# An antibody Fv against ribosomal protein bS18

The target is bS18, a protein of the small ribosomal subunit, here from the Patescibacteria group. The site combines two short helical stretches with neighbouring loops and the C-terminal tail, mixing charged and hydrophobic side chains.

Target sequence: MQKPKRTGRTTTRAPKADKNLTFSYKRSGELRHFITEQGSILPRIKTGLSQKQQRRLAVAVKRARHLALLPFTQTV

Starting Fv: VH: QVQLQESGPELVKPGASVKISCKASGYTFTNHSMSWVKQSNGKSLEWIGIINTKYGGANYNQKFKGKATLTVDQASSTAYMQLNSLTSEDSAVYYCVRIDRTSDDFSYWGQGTTLTVSS VL: DIVLTQSPSSIYASLGERVTLTCKASQDISKYLNWFQQKPGKSPKTLIYRTNRLQDGVPSRFSGGGSGQDYSLTISSLEFEDIGIYYCLQGFQAPWTFGGGTRLEIK

Folding the sequences together gives this model.
Amino acid sequence: MQKPKRTGRTTTRAPKADKNLTFSYKRSGELRHFITEQGSILPRIKTGLSQKQQRRLAVAVKRARHLALLPFTQTV
Amino acid sequence: QVQLQESGPELVKPGASVKISCKASGYTFTNHSMSWVKQSNGKSLEWIGIINTKYGGANYNQKFKGKATLTVDQASSTAYMQLNSLTSEDSAVYYCVRIDRTSDDFSYWGQGTTLTVSS
Amino acid sequence: DIVLTQSPSSIYASLGERVTLTCKASQDISKYLNWFQQKPGKSPKTLIYRTNRLQDGVPSRFSGGGSGQDYSLTISSLEFEDIGIYYCLQGFQAPWTFGGGTRLEIK
């Protein structure tokens, strides 16, 4: 049982994400699957996103941060 | 100690506008976004919107677009909510709420501002 | 919009009793669920954030749990000061939404 495809494993690259997956700052809950508890965007090895998708994710996350829908990166 | 001090009760006529303030103390104001919540007597709470206190970007519940405008003054560590074109349905208690950390934690609440819109 | 359904609507319990409140979301909210208490005539006080993390100053008799769509708040041993209304609030996706509340009273 388990195994969301984008749940990163520490050993290897995550399974490839759905190639049709898109991102919007308006769907901030969906974006949360791709950020850490500290607010950092997960790297491609952990997201399984294409290079294009990863760039679109970053744009959506940055916009959501400025609109207070997602937090900025925090240090402990 | 974190405190959110809201402005006092308001009694206003229909059609008017009101500006409610929320002065923050006990933390670095720009490190946390500020949200606003409406509580009507006997009704569920409703989220109005949120403002990024560092950059000023705001996002609103669709229900309150055009009704509410959120602003901040970093120098005074104060968040503001202006409510326009008031009707009796706007009579409620309004809270400011600090949003904390990456968990979208509604961690600290103001004491509430009672707004009464009376003809 | 994500709907939060709280149950039961009212609880009558004895001092020292273990009390559990539930909050069900209309979709997976990935543990972005908060609990707050509102005593009569007072402003809300956050108890739990991110499902199971205690807010500063909240007694350890409060605990939270759950995942996906199903969440709970537990008071391990009810005290008189715990009388009030308890609300859940999802912070997963805007618009952030509240449950309808559970009223807790002492027998």

Every structure and effect on binding described here comes from computation, not experiment. Numbering is sequential along each chain rather than following an antibody scheme. Binder residues are labelled heavy or light, and all others belong to the target. Each candidate is compared with the parent sequence, the best design so far, and its mutations carry forward only where stated.

## The heavy-chain loops and their neighbours

The first candidate carries heavy R101K, at a CDR-H3 arginine that grazes target Pro71. Introducing it leaves predicted affinity essentially unchanged. The pose shifts: heavy Thr102 leaves Gln74, while contacts form with Leu69, Glu30 and Arg27. These gains and losses may cancel.

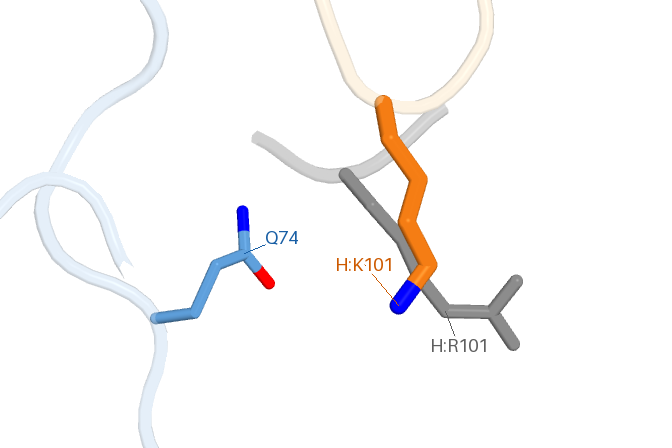
Heavy R101K is shown with target Gln74, with the old side chain gray, the new one orange and the target blue. In every panel, a dashed line is a polar contact in that particular model; the description keeps to bonds found in a majority of the models.

Next come heavy I50E, N59L and T102S with light R53N. Heavy Ile50 rests on Ala68, heavy Asn59 on Leu69, and heavy Thr102 against Glu37, Gln38, Pro71 and Gln74; light Arg53 forms a salt bridge with Glu37. The model reports impaired binding. No reliable pose emerges, so the cost of placing a carboxylate against nonpolar Ala68 is only one possible cause.

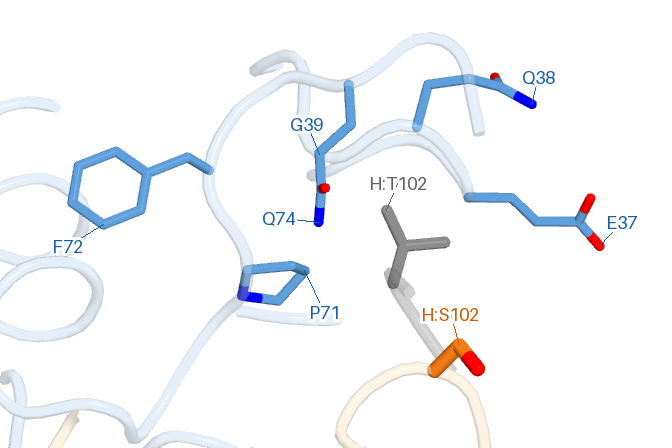
Heavy T102S is shown with target Glu37, Gln38, Pro71 and Gln74.

Heavy Y55L replaces a CDR-H2 tyrosine lying against His66 and Phe72. When you put it in, predicted affinity holds. Leucine reaches the same residues, suggesting that the aromatic ring is dispensable.

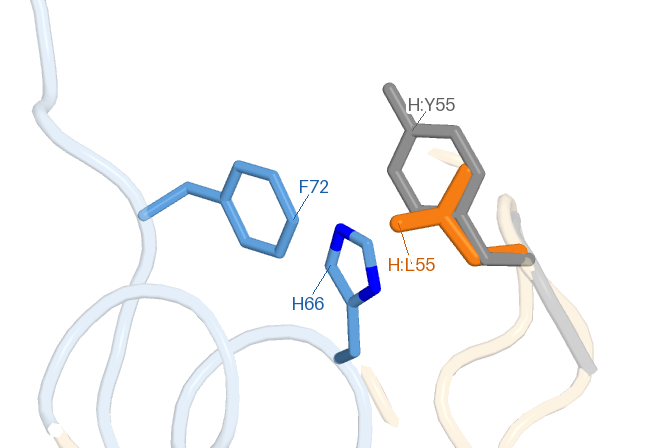
Heavy Y55L is shown with target His66 and Phe72.

Heavy I50M changes the side chain covering Ala68. This variant is expected to bind about equally well. Methionine covers Ala68 too, so the exact hydrophobic shape seems to matter little.

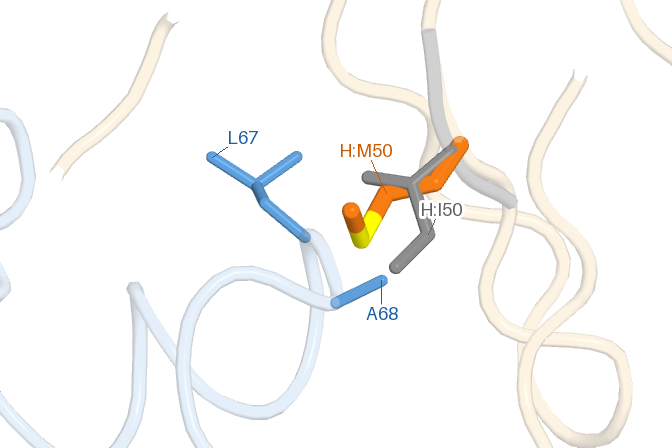
Heavy I50M is shown with target Leu67 and Ala68.

## CDR-L3 and the surface around target Ala68

Heavy I50V, I51T and Y55R arrive with light F92Y. In the parent sequence, heavy Ile50 contacts Ala68, heavy Ile51 skims it, and heavy Tyr55 meets His66 and Phe72. Light Phe92 lies on Gly29 and hydrogen-bonds through its backbone to Gly29 and Arg32. In the prediction, this mutant looks like a wash. The Ala68 and Gly29 contacts survive, but heavy Arg55 only brushes His66 and light Tyr92 lacks the Arg32 bond. Those losses may be cheap or compensated.

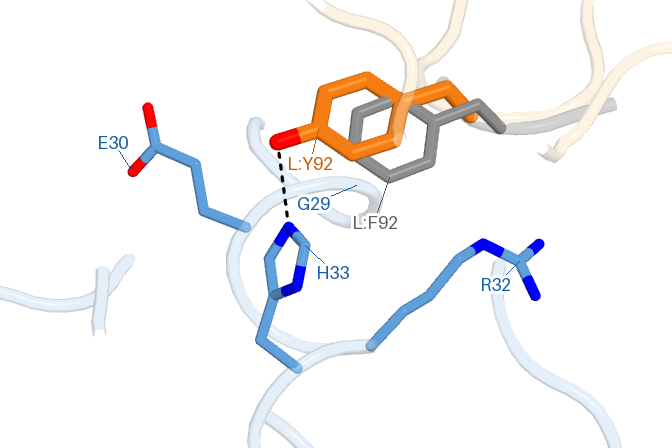
Light F92Y is shown with target Gly29, Glu30, Arg32 and His33.

Light W96Y shrinks a CDR-L3 aromatic that just reaches Ala68 and Leu69. Introducing it increases predicted affinity, and this candidate becomes the parent sequence. The tyrosine itself only grazes Leu69. Elsewhere, heavy Arg101 gains Ala68 and light Gln93 gains Arg27, while heavy Thr102 loses Gln74 and light Arg53 loses its Glu37 salt bridge. The benefit is probably indirect, with the smaller ring letting neighbouring loops settle.

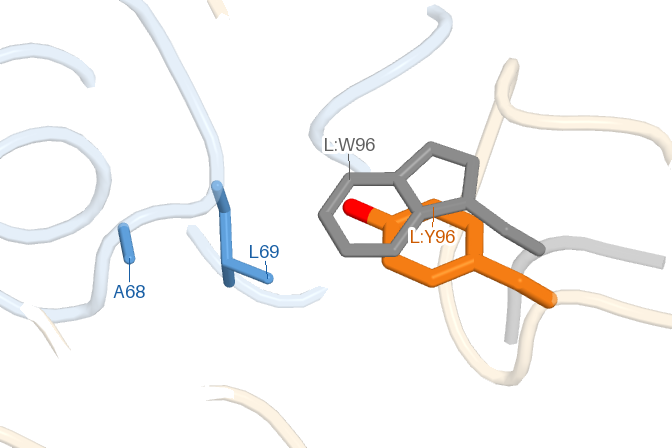
Light W96Y is shown with target Ala68 and Leu69.

Light G91R and Y96M replace a glycine now without stable contact and the tyrosine beside Leu69. The model predicts impaired binding. Light Arg91 hydrogen-bonds to Arg32 and the Ala68 and Leu69 backbones, but brings positive charge near Arg32. Light Met96 loses touch with the target, and heavy Arg101 leaves Ala68 and Leu70. Repulsion or lost packing could outweigh the new bonds.

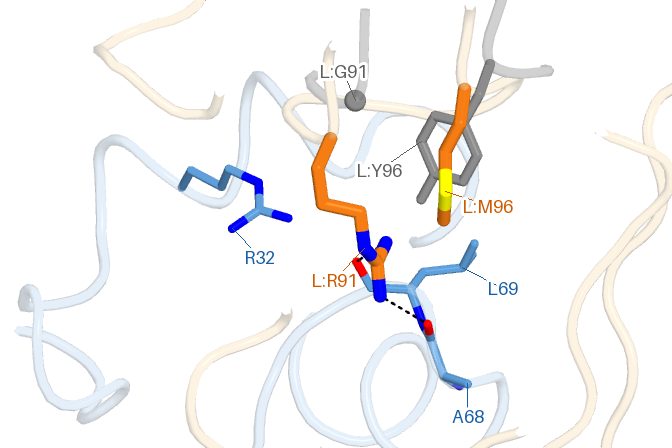
Light G91R and Y96M are shown with target Arg32, Ala68 and Leu69.

## CDR-H3 and the surroundings of target Arg32

Heavy N59V is paired with heavy R101K. Heavy Asn59 touches Leu69, and heavy Arg101 now lies along Ala68 to Pro71, near the like-charged Arg32. With both mutations in, predicted affinity falls. The valine adds Leu67, but the lysine gives up Ala68 and Leu70 while staying near Arg32. R101K was neutral earlier, so either the valine is costly or this parent sequence depends more on the arginine's packing.

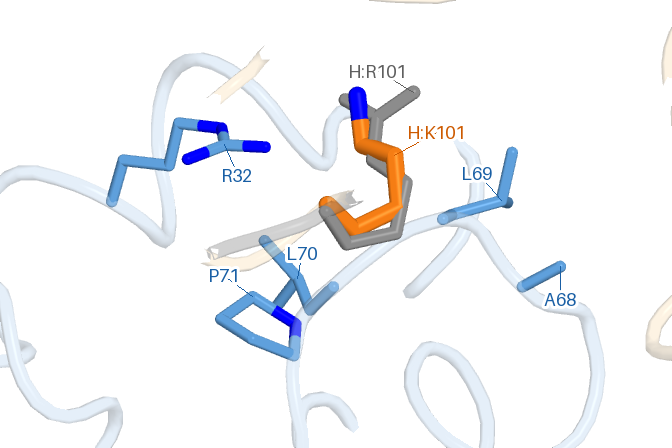
Heavy R101K is shown with target Arg32 and Ala68 to Pro71.

Heavy R101M and light G91N alter that same arginine and the unengaged glycine. The variant is expected to bind worse. Methionine only skims Ala68, Leu70 and Pro71, and asparagine hardly reaches Arg32. Relieving the charge repulsion may not make up for the thinner packing.

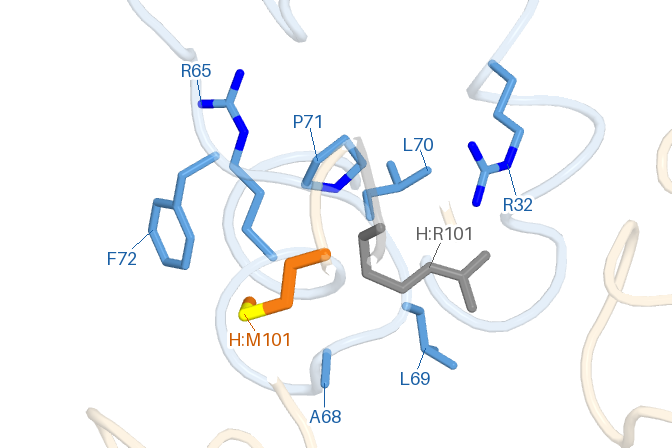
Heavy R101M is shown with target Arg32, Arg65 and Ala68 to Phe72.

Another candidate combines heavy Y55F and D104H with light S30Q and F92A. Heavy Tyr55 contacts His66 and Phe72, heavy Asp104 forms a salt bridge with Arg32, light Ser30 brushes His33, and light Phe92 covers Gly29. As modelled, this mutant looks like a large step backward. The pose shifts, and heavy His104 and the light chain find new hydrogen bonds to the target backbone. However, the salt bridge disappears, heavy Phe55 misses His66, and heavy Arg101 leaves Ala68 and Leu70. These losses plausibly dominate, though no single mutation can be blamed.

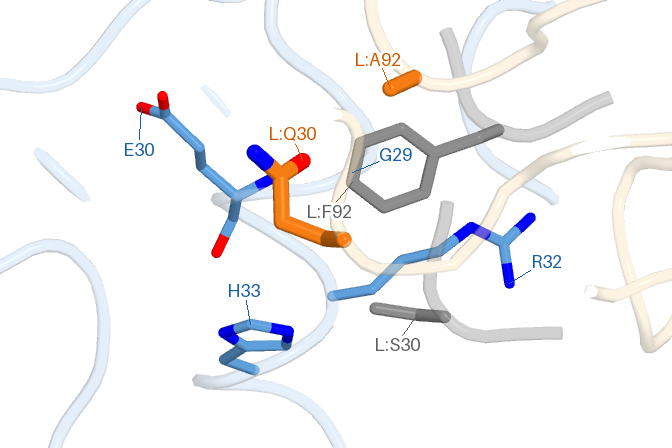
Light F92A and S30Q are shown with target Gly29, Glu30, Arg32 and His33.

Heavy S103T and D104L change a serine with no lasting contact and the aspartate paired with Arg32. Introducing them decreases predicted affinity. Threonine remains unengaged, leucine merely grazes Arg32, Ala68 and Leu69, and heavy Arg101 again loses packing. The salt bridge seems to be traded for too little.

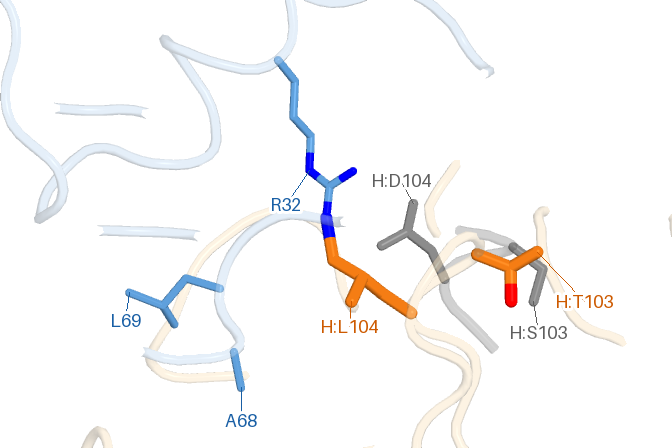
Heavy D104L and S103T are shown with target Arg32, Ala68 and Leu69.

## The loops facing target Gly29, His66 and the tail

Heavy N59H and light F92Y replace the residues resting on Leu69 and Gly29, respectively. The model reports improved binding, and both join the parent sequence. The new residues keep the same contacts, which leaves the gain unexplained. Light F92Y also appeared in a neutral combination, but neither mutation is tested alone.

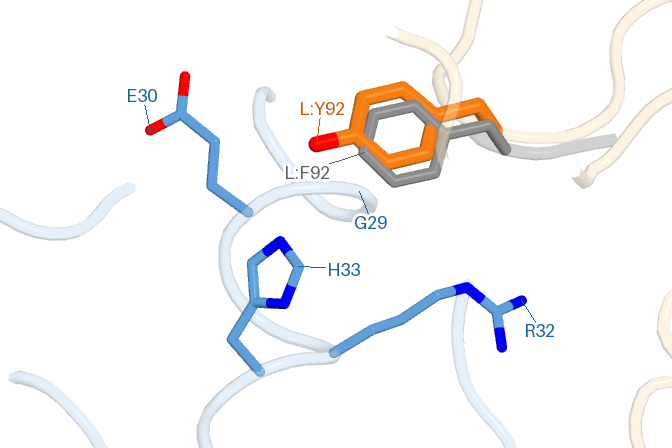
Light F92Y is shown with target Gly29, Glu30, Arg32 and His33.

Heavy N52S, G57E and R101L come with light Y92S. Heavy Asn52 hydrogen-bonds to the Arg65 and His66 backbones and touches Ala68, while heavy Gly57 skims His66 and Leu67. Heavy Arg101 lies along Leu69 to Pro71, and light Tyr92 on Gly29. When you make these changes, predicted affinity falls sharply. Without a dependable pose, the loss of the asparagine's hydrogen bonds is only a suspect.

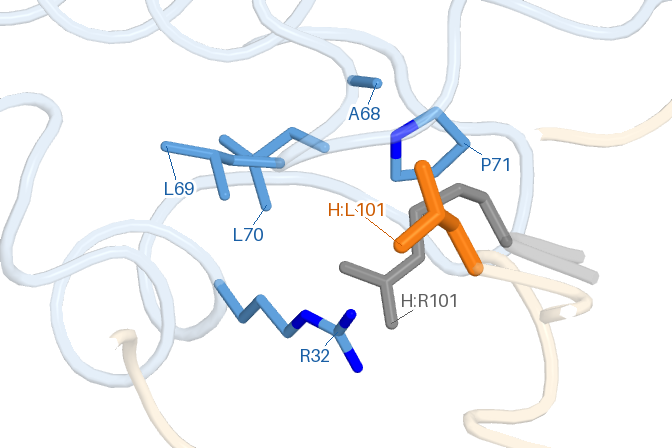
Heavy R101L is shown with target Arg32 and Ala68 to Pro71.

Heavy G57L and light G91Y add side chains at two glycines, the first just reaching His66 and Leu67, the second Arg32. This variant is predicted to bind worse. Leucine settles against His66 and the tyrosine's backbone bonds to Arg32, but heavy Arg101 loses Leu69 and Leu70. The added bulk may displace CDR-H3.

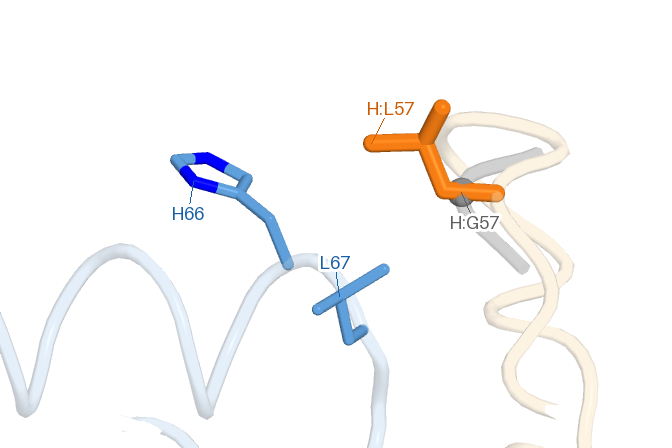
Heavy G57L is shown with target His66 and Leu67.

Heavy N52L, G57D and T102I are combined with light Q93L. Heavy Asn52 holds the Arg65 and His66 backbones, with heavy Gly57 alongside; heavy Thr102 now hydrogen-bonds to Gln74, and light Gln93 leans on Arg27. In the prediction, this mutant looks like a major setback. No trustworthy pose results, but leucine and isoleucine cannot supply side-chain hydrogen bonds, which may contribute.

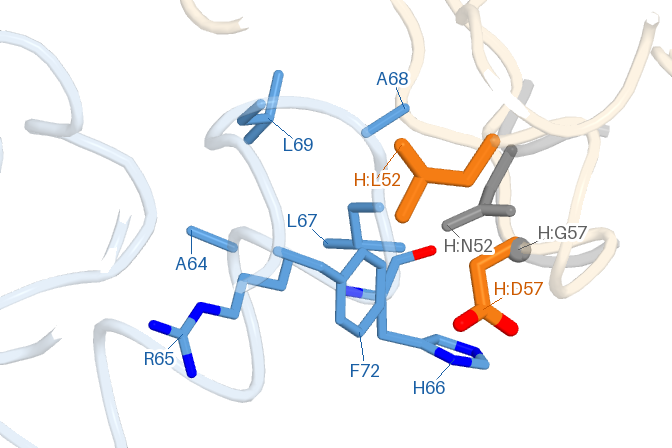
Heavy N52L and G57D, laid onto the parent sequence's pose, are shown with target Ala64 to Leu69 and Phe72.

Heavy N31D, Y55S, R101N and D104W span all three heavy-chain loops. Heavy Asn31 has no stable contact, heavy Tyr55 touches Phe72, heavy Arg101 covers Leu69 to Pro71 near Arg32, and heavy Asp104 pairs with Arg32. Introducing these mutations greatly increases predicted affinity, and all are kept.

Heavy Trp104 now spreads over Arg32 and Leu69 to Pro71. Heavy Asn101 hydrogen-bonds to the Phe72 and Thr73 backbones and the Thr73 side chain. Heavy Ser55 bonds to both backbone and side chain of His66, and heavy Asp31 touches Thr75 while its backbone bonds to Thr73. A plausible reading is that tryptophan takes over the arginine's packing without its repulsion, leaving asparagine to engage the tail. The credit belongs to the set.

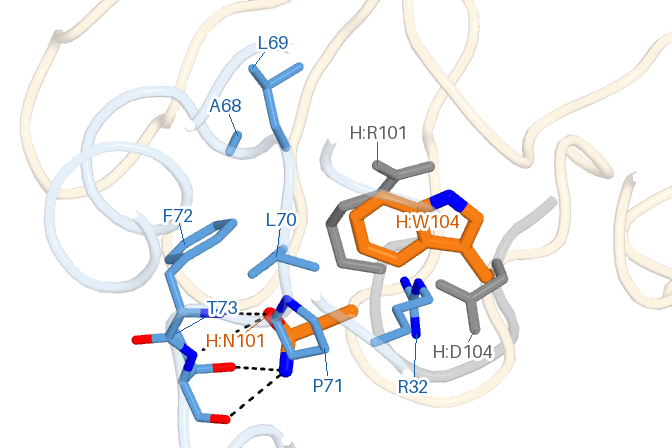
Heavy R101N and D104W are shown with target Arg32 and Ala68 to Thr73.

## The whole interface

This last candidate is the best overall and is predicted to bind far better than the start. It carries heavy N31D, Y55S, N59H, R101N and D104W, with light F92Y and W96Y.

Final Fv: VH: QVQLQESGPELVKPGASVKISCKASGYTFTDHSMSWVKQSNGKSLEWIGIINTKSGGAHYNQKFKGKATLTVDQASSTAYMQLNSLTSEDSAVYYCVRIDNTSWDFSYWGQGTTLTVSS VL: DIVLTQSPSSIYASLGERVTLTCKASQDISKYLNWFQQKPGKSPKTLIYRTNRLQDGVPSRFSGGGSGQDYSLTISSLEFEDIGIYYCLQGYQAPYTFGGGTRLEIK

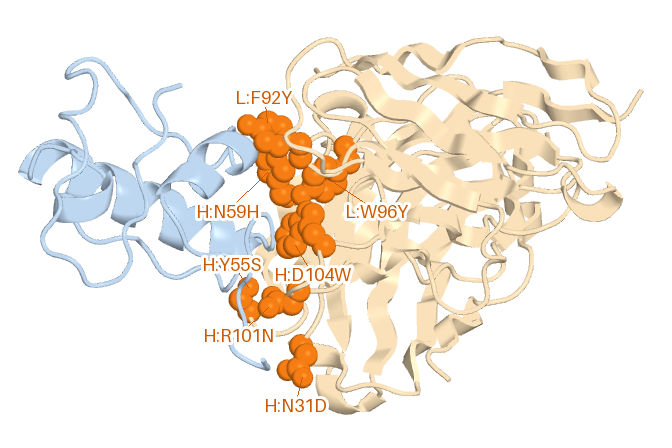
The final complex is shown with the target pale blue, the binder pale orange and side chains that differ from the start as orange spheres.

The predictions favor a binder that covers target Leu69 to Pro71 and hydrogen-bonds to the backbone on either side. In the best design, a large aromatic at heavy 104 provides the cover, and small polar residues at heavy 52, 55 and 101 bond to Arg65, His66, Phe72 and Thr73. Heavy Asp31 extends the contact along the tail.

Around this core, they favor a hydrophobic residue at heavy 50 against Ala68, histidine at heavy 59 against Leu67 and Leu69, an aromatic at light 92 on Gly29, and tyrosine at light 96. Light Tyr32 and light Arg50 engage Arg32 and Glu37, respectively, though neither is varied.

The predictions disfavor combinations that replace heavy Asn52, enlarge heavy Gly57 or light Gly91, or weaken the packing around Leu70. The Arg32 salt bridge appears expendable, but only the combination with tryptophan at heavy 104 profits while giving it up; those with histidine or leucine do not.